# Tuning a nanobody against a bacterial response regulator

An arginine, long and positively charged, stands on a helix of this target beside a cluster of small alanines. The target is a DNA-binding response regulator from Actinomycetota, possibly just one domain of it, and the binder is a nanobody. All structures and binding changes here reflect a computer model's judgement of each interface, and none was measured.

Target sequence: MTRVVAFVPDLMDRSRLMGTPGLELADRLEDLQAAATGAQLVLIDLSRPGALEVVPSLAPTPVIGFASHVDRDLLAAARRAGCARAVPRSTVLARRDGLERLLDDQSEDGPA

Starting nanobody: DVQLQASGGGSVQAGGSLRLSCVASQNNFDLPLSGWYRQVPGSQRERVALIVDDIIIYAGSVEGRFTISRDNAKNSIYLQMNNLKPEDSAVYYCRAGGLRGYWGQGTQVTVSS

Modelled complex:
Amino acid sequence: MTRVVAFVPDLMDRSRLMGTPGLELADRLEDLQAAATGAQLVLIDLSRPGALEVVPSLAPTPVIGFASHVDRDLLAAARRAGCARAVPRSTVLARRDGLERLLDDQSEDGPA
Amino acid sequence: DVQLQASGGGSVQAGGSLRLSCVASQNNFDLPLSGWYRQVPGSQRERVALIVDDIIIYAGSVEGRFTISRDNAKNSIYLQMNNLKPEDSAVYYCRAGGLRGYWGQGTQVTVSS
Repeated sequence: MTRVVAFVPDLMDRSRLMGTPGLELADRLEDLQAAATGAQLVLIDLSRPGALEVVPSLAPTPVIGFASHVDRDLLAAARRAGCARAVPRSTVLARRDGLERLLDDQSEDGPA
Repeated sequence: DVQLQASGGGSVQAGGSLRLSCVASQNNFDLPLSGWYRQVPGSQRERVALIVDDIIIYAGSVEGRFTISRDNAKNSIYLQMNNLKPEDSAVYYCRAGGLRGYWGQGTQVTVSS
């Protein structure tokens, strides 16, 4: 059983996530819907074309979306599309070993 | 299956205007998020404009020049492109939220200097 399925095509971000226990990287957006069924959580890079549009199809699996901290409207749109959390990229990378704990911290989404 | 048909592309001189249309084959546009994307050969697709309910987002390079809109009665999404520049030349694609992401064929926009 996969703990986290992640769509993160940026090579630098991808390399920072590679090797995280229980995290599998998806190569294509088309693969996320099927992979989400077997996952506890989906992590998605919202900056990628078409990524936000996939979010409603991932329910009921919780989704954490991330983008640049300056993309405040995109982070707000992600919450409207159904993301459980929408956070800056740096938050994801700093907490890669415990991404599911972001689901427990719901006091605020987006930039601090 | 949802099929998206993008049209309205063409060739235009810099400073000109074009209106792109995207028609969905199904009547479930009541809640989808929708967007326009573009791609120059050899590059990745980039987001141009996005609607999520009442939130509208534009790429910085097109803000003030492009307007995204939707007509629920026609299951259509539009992109009005004004003051076009040569760097706007690309294949434009539309996308709607929901089941599978299907890119479909795009519509070519070519802007001459």

Residues are numbered sequentially along each chain, not by an antibody scheme. In the starting model, the nanobody's CDR2 loop lay against target Asp73, Leu74, Ala76, Ala77 and that arginine, Arg80. Leu33 of CDR1 rested on target Leu52, Glu53, Pro56 and Ala81, while several framework residues and Arg95 of CDR3 met the target between Leu46 and Glu53.

Every mutation was made in the nanobody. Each variant was built from and compared with the reference, meaning the best design up to that point, beginning with the starting nanobody.

## Ile57Asn

Consider Ile57Asn, which was predicted to worsen binding. Ile57 of CDR2 had packed against target Asp73 and Leu74, and the variant could not be placed on the target with confidence. Asparagine is similar in size but polar, so it was probably a poor partner for the leucine.

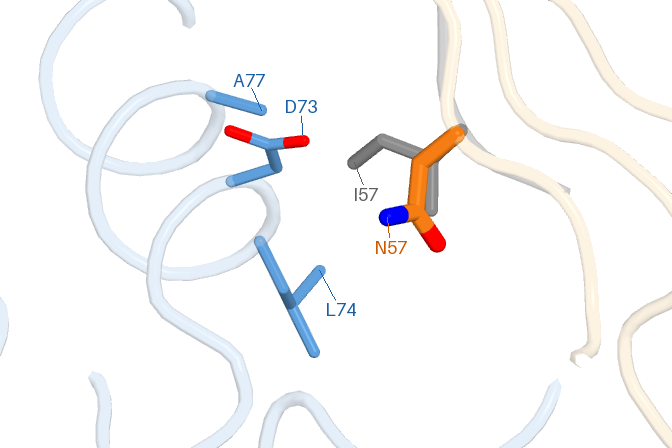
Ile57Asn laid onto the earlier pose near target Asp73, Leu74 and Ala77, with the old side chain gray, the new one orange and target residues blue. These views use one predicted model apiece and draw its polar contacts as dashes; the text counts only contacts that most of the models share.

## Asp54Trp

Against the target, the Asp54Trp form performed worse than the reference in the prediction. Asp54 of CDR2 had formed a salt bridge with target Arg80, whereas the variant had no reliable binding mode. Tryptophan both removed the charge and added a bulky ring system, and this variant alone could not separate those effects.

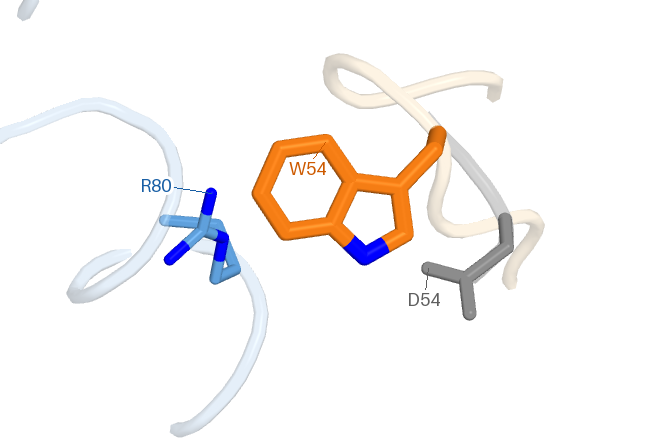
Asp54Trp beside target Arg80.

## Gly35Arg

The Gly35Arg variant was expected to bind less avidly than the reference. Gly35 of CDR1 had only grazed target Glu53. An arginine might in principle pair with that glutamate, but no convincing complex emerged. There may have been too little room for a long side chain where glycine had none.

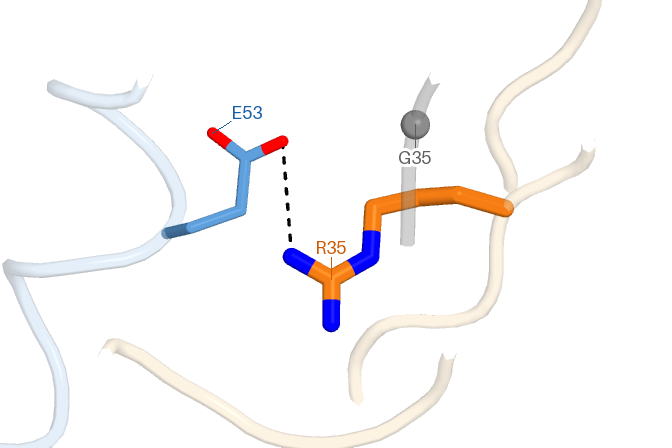
Gly35Arg beside target Glu53.

## Ser34Asp

Modelled binding after Ser34Asp was worse than that of the reference. Ser34 of CDR1 had also sat at the fringe of target Glu53, and the variant's placement was uncertain. Repulsion between the new aspartate and the glutamate is a plausible cause.

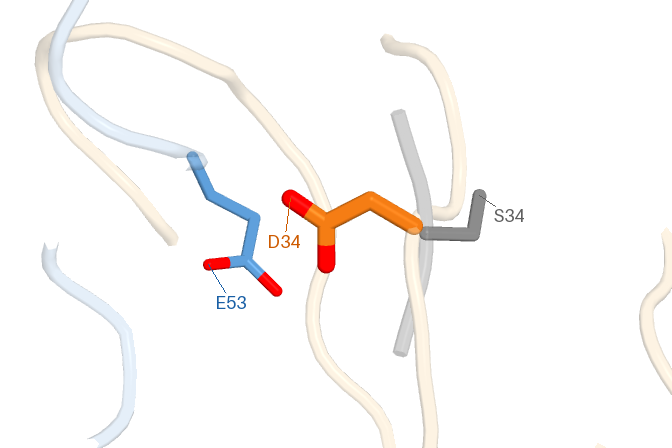
Ser34Asp laid onto the earlier pose near target Glu53.

## Leu99Arg

The predicted consequence of Leu99Arg was greatly strengthened binding. Leu99 of CDR3 had made no lasting contact, but the arginine packed against target Pro56 and hydrogen-bonded to its backbone. Arginine suits such a role because its long chain can lie along a surface while its tip donates hydrogen bonds.

The whole nanobody also shifted. Its Arg47 gained a salt bridge with target Glu53, and its Ile57 reached target Ala77. Meanwhile, nanobody Tyr37 and Arg45 left target Pro49, and nanobody Leu50 drew away from target Leu52. The gain may have owed as much to this new seating as to the arginine's own contacts. This variant became the reference.

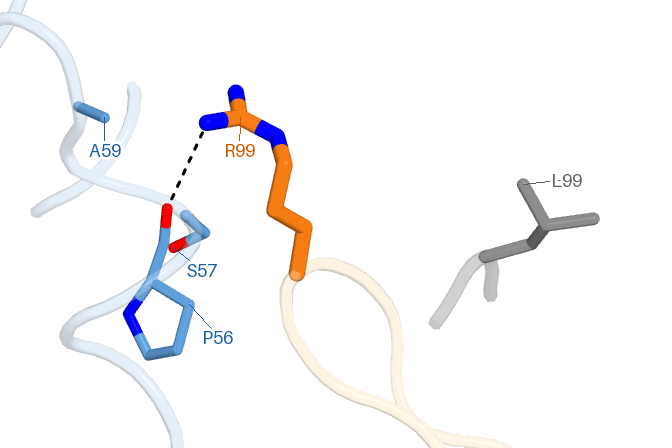
Leu99Arg near target Pro56, Ser57 and Ala59, with the old nanobody laid onto the new pose.

## Gly97Ile

With Gly97Ile, computed binding improved. Gly97 of CDR3 had lacked any stable contact, and the isoleucine packed against target Glu53. Although glutamate ends in a charge, its stem offers nonpolar surface that a hydrophobic side chain can cover.

Nanobody Leu33 also regained contact with target Ala81, while nanobody Ile57 lost its packing on target Ala77 and nanobody Arg99 lost its packing on target Pro56. The mutation was kept, making Gly97Ile/Leu99Arg the reference.

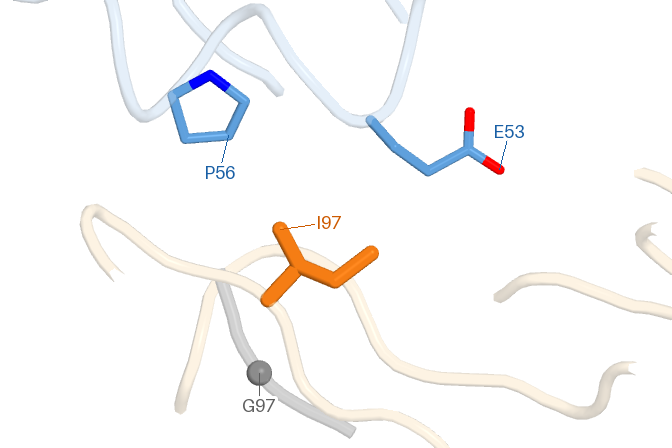
Gly97Ile beside target Glu53 and Pro56.

## Leu31Pro

Consider Leu31Pro, which left predicted binding about where it was. Neither leucine nor proline at this CDR1 position touched the target consistently, which probably explains the tolerance. Nanobody Ile97 picked up a contact with target Pro56 without evident benefit, and the mutation was not kept.

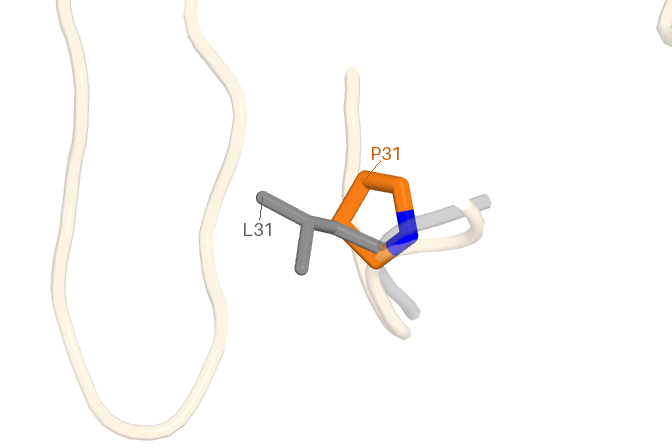
Leu31Pro, with no target residue close enough to be drawn.

## Gly98Ile

The Gly98Ile form performed worse than the reference in the model. Gly98 of CDR3 had brushed target Pro56 and Ser57, and isoleucine merely brushed Pro56, although nanobody Ile97 gained packing on that proline. These contacts do not explain the decline. The loop may have needed glycine's backbone freedom here.

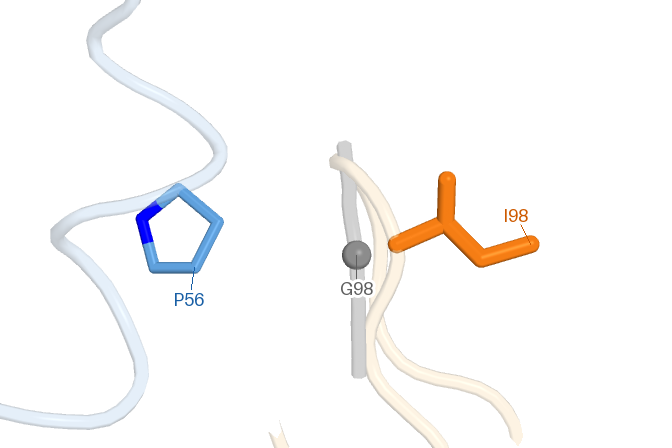
Gly98Ile beside target Pro56.

## Leu50Trp

The Leu50Trp variant was expected to bind far less avidly than the reference. Leu50 of CDR2 had been in only marginal contact with target Leu52 and Glu53, and tryptophan packed against both. Nanobody Ile57 also gained contact with target Asp73, but nanobody Leu33 lost target Ala81. The large ring may have acted as a wedge, adding local contact while spoiling the surrounding fit.

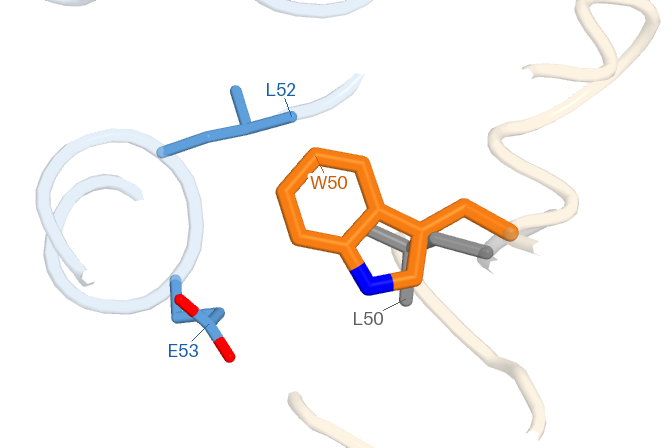
Leu50Trp beside target Leu52 and Glu53.

## Ile57Tyr

Predicted binding after Ile57Tyr was much worse than that of the reference. The isoleucine had rested on target Leu74, and with tyrosine no dependable complex was found. Since both a small amide and a large aromatic had fared poorly here, this spot seemed to prefer a compact aliphatic side chain.

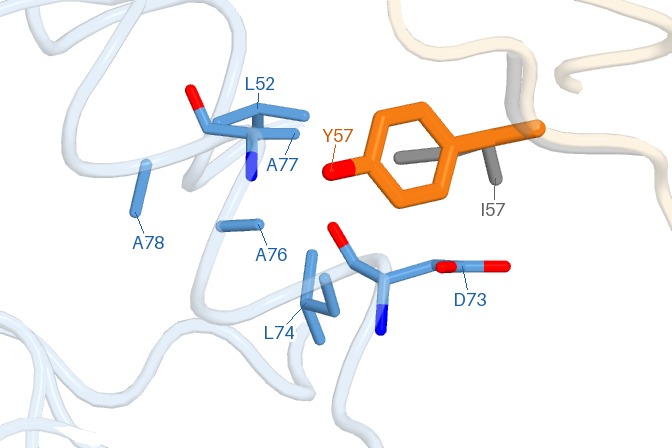
Ile57Tyr laid onto the earlier pose near target Leu52, Asp73, Leu74 and Ala77.

## Arg95Leu

The computed consequence of Arg95Leu was sharply weakened binding. Arg95 of CDR3 made only glancing contact with target Glu53 in the reference, yet the leucine variant had no well-defined position on the target. So light a contact does not account for the loss. The arginine may have supported the loop's shape or supplied favorable charge near the glutamate.

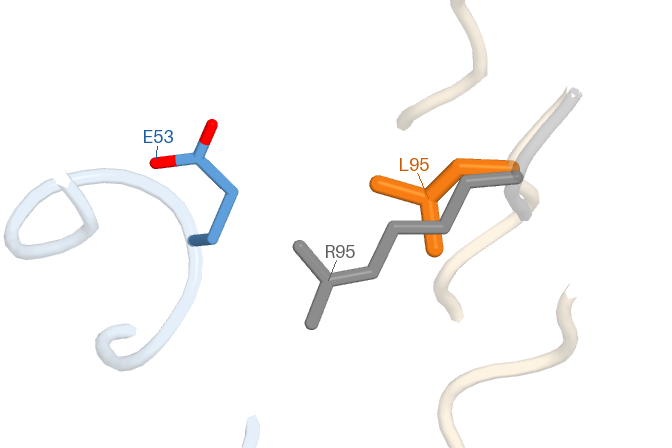
Arg95Leu laid onto the earlier pose near target Glu53.

## Arg95Pro

With Arg95Pro, modelled binding suffered badly. Proline packed against target Glu53 more than arginine had, but the nanobody moved. Contacts from the starting design returned, with nanobody Tyr37 and Arg45 on target Pro49 and nanobody Leu50 on target Leu52.

Nanobody Arg47 lost its salt bridge to target Glu53, and nanobody Asp53 and Ile55 lost their packing on target Arg80 and Asp73, respectively. Together, the two substitutions suggested that Arg95 helped maintain the favored seating.

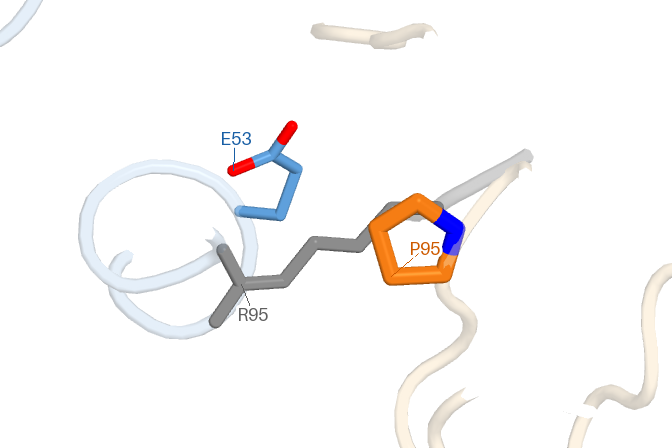
Arg95Pro near target Glu53, with the old nanobody laid onto the new pose.

## Asp53Trp

Consider Asp53Trp, which was predicted to worsen binding greatly. Asp53 of CDR2 had both packed against target Arg80 and formed a salt bridge with it. Tryptophan can stack on arginine, but this variant gave no trustworthy complex. Lost charge pairing and added bulk may both have contributed.

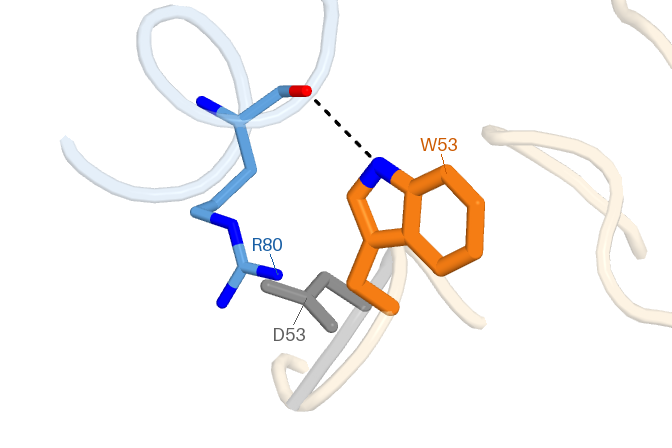
Asp53Trp beside target Arg80.

## Asp54Ile

The Asp54Ile form performed on a par with the reference in the prediction. Isoleucine traded the salt bridge with target Arg80 for packing against the same residue. Nanobody Pro32 gained contact with target Pro56, while nanobody Ile55 lost contact with the arginine.

The charge at position 54 therefore appeared dispensable, which points to bulk as tryptophan's problem, though that mutation was tested on an earlier reference. Asp54 was retained.

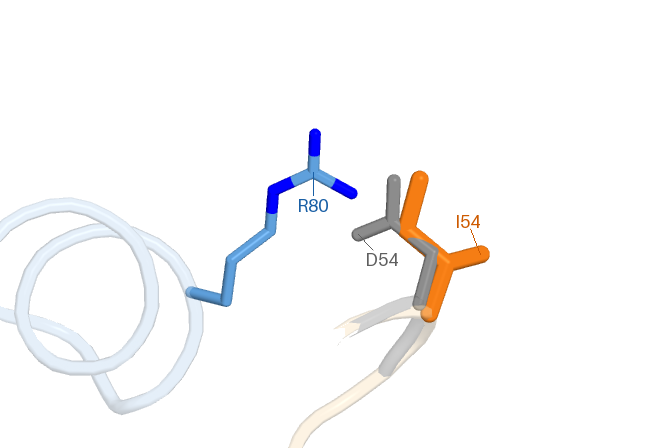
Asp54Ile beside target Arg80.

## Ile55Arg

The Ile55Arg variant was expected to bind much less avidly than the reference. Ile55 of CDR2 had nestled against target Asp73, Ala76, Ala77 and Arg80, and the variant could not be confidently positioned. The alanines leave a shallow nonpolar patch that suits isoleucine. Arginine probably fitted it poorly and brought a like charge close to target Arg80.

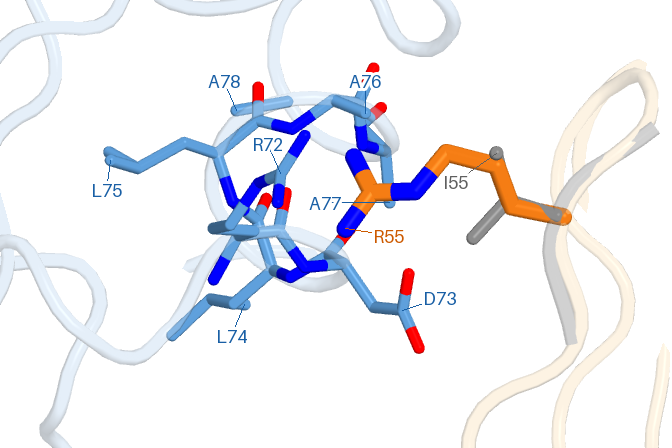
Ile55Arg laid onto the earlier pose near target Arg72, Asp73, Ala76 and Ala77.

## Arg99Leu

Computed binding after Arg99Leu, which restored the original residue, was on par with that of the reference. The arginine had by then been hydrogen-bonding to the backbone of target Ala59. Leucine only skimmed target Gln33, Pro56, Ser57 and Ala59, while nanobody Pro32 gained packing on target Pro56.

A mutation that had brought a large predicted gain could thus be undone at little cost, perhaps because Ile97 now supported the interface without it. Arg99 stayed in the reference.

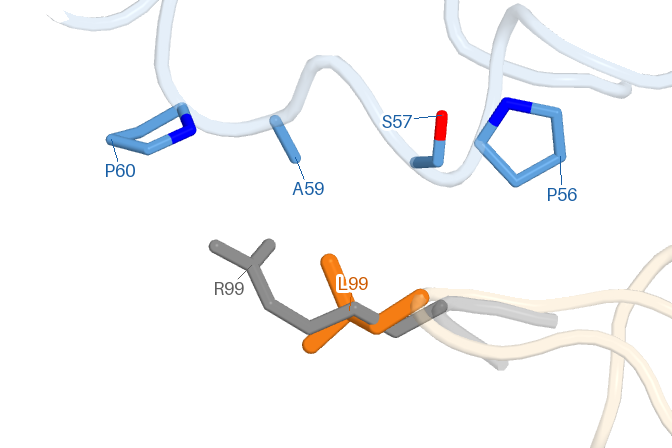
Arg99Leu beside target Pro56, Ser57, Ala59 and Pro60.

## Asp53Tyr

The predicted consequence of Asp53Tyr was weakened binding. Tyrosine still packed against target Arg80 but could not form the salt bridge, and nanobody Ile55 lost its packing on target Asp73 and Arg80. The penalty was smaller than with tryptophan, but neither aromatic matched aspartate, suggesting a preference for a small acidic residue.

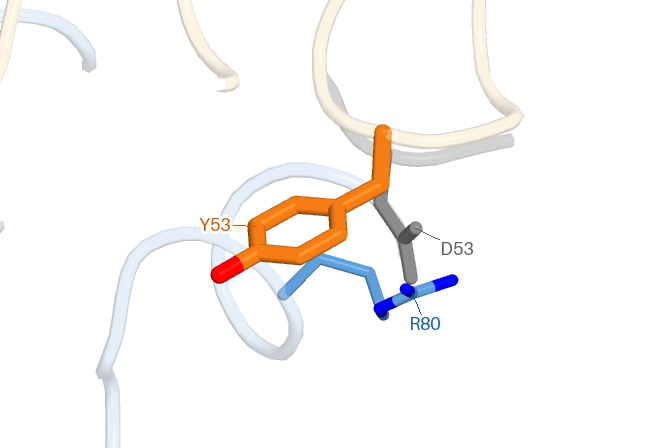
Asp53Tyr beside target Arg80.

## Val52Gly

With Val52Gly, modelled binding suffered severely. Val52 of CDR2 had packed against target Ala77, Arg80 and Ala81, and glycine held none of these contacts. Nanobody Leu33, Asp53 and Ile57 also lost their packing on target Glu53, Arg80 and Leu74, respectively.

New contacts from nanobody Arg47, Ile57 and Ile97 to target Leu52, Asp73 and Pro56, in that order, did not compensate. Removing the valine probably left a gap over the alanines and loosened the loop.

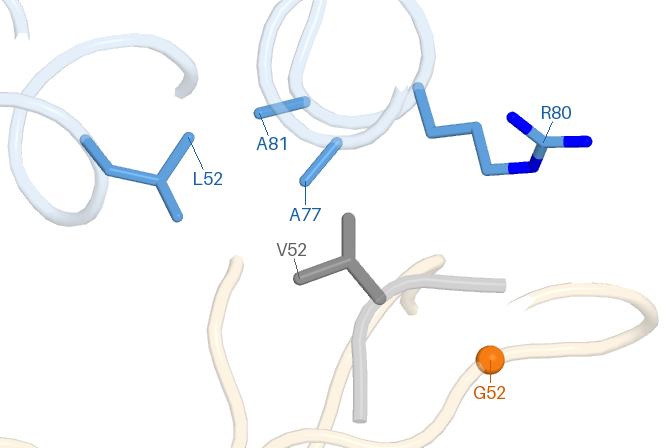
Val52Gly beside target Leu52, Ala77, Arg80 and Ala81.

## The final design

The best design overall was Gly97Ile/Leu99Arg. It had a confidently modelled interface and was predicted to bind far better than the starting nanobody.

Final nanobody: DVQLQASGGGSVQAGGSLRLSCVASQNNFDLPLSGWYRQVPGSQRERVALIVDDIIIYAGSVEGRFTISRDNAKNSIYLQMNNLKPEDSAVYYCRAIGRRGYWGQGTQVTVSS

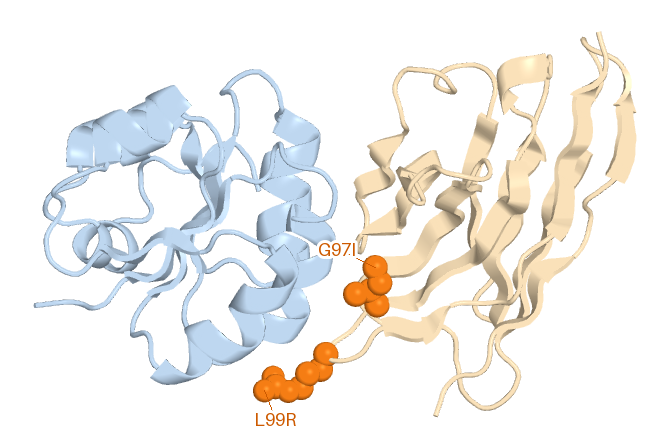
The final complex, with the target pale blue, the nanobody pale orange and the side chains of Ile97 and Arg99 as orange spheres.

## What this target wants from a binder

The predictions favored compact hydrophobic side chains along the target helix running from Asp73 to Ala81. Nanobody Val52 and Ile55 covered its alanines and the flank of Arg80, and nanobody Ile57 met its Leu74. Target Arg80 was best served by an aspartate at nanobody position 53, while position 54 accepted either aspartate or isoleucine.

Around target Glu53, the favored design combined polar partners with nonpolar cover: a salt bridge from nanobody Arg47, a hydrogen bond from Tyr37, and packing from Leu33 and Ile97. Of these, only position 97 was varied directly. The predictions also favored keeping nanobody Arg95 despite its light contact. Arginine at position 99 reached the target backbone, but leucine did about as well once Ile97 was present.

The changes to avoid, by these predictions, were large aromatics at nanobody positions 50, 53, 54 and 57, arginine at 55, asparagine at 57, and glycine at 52. Aspartate at 34 was also disfavored, as were bulky replacements for Gly35 and Gly98. An added contact was no sure sign of a better design, so each one is best judged together with what happens across the rest of the interface.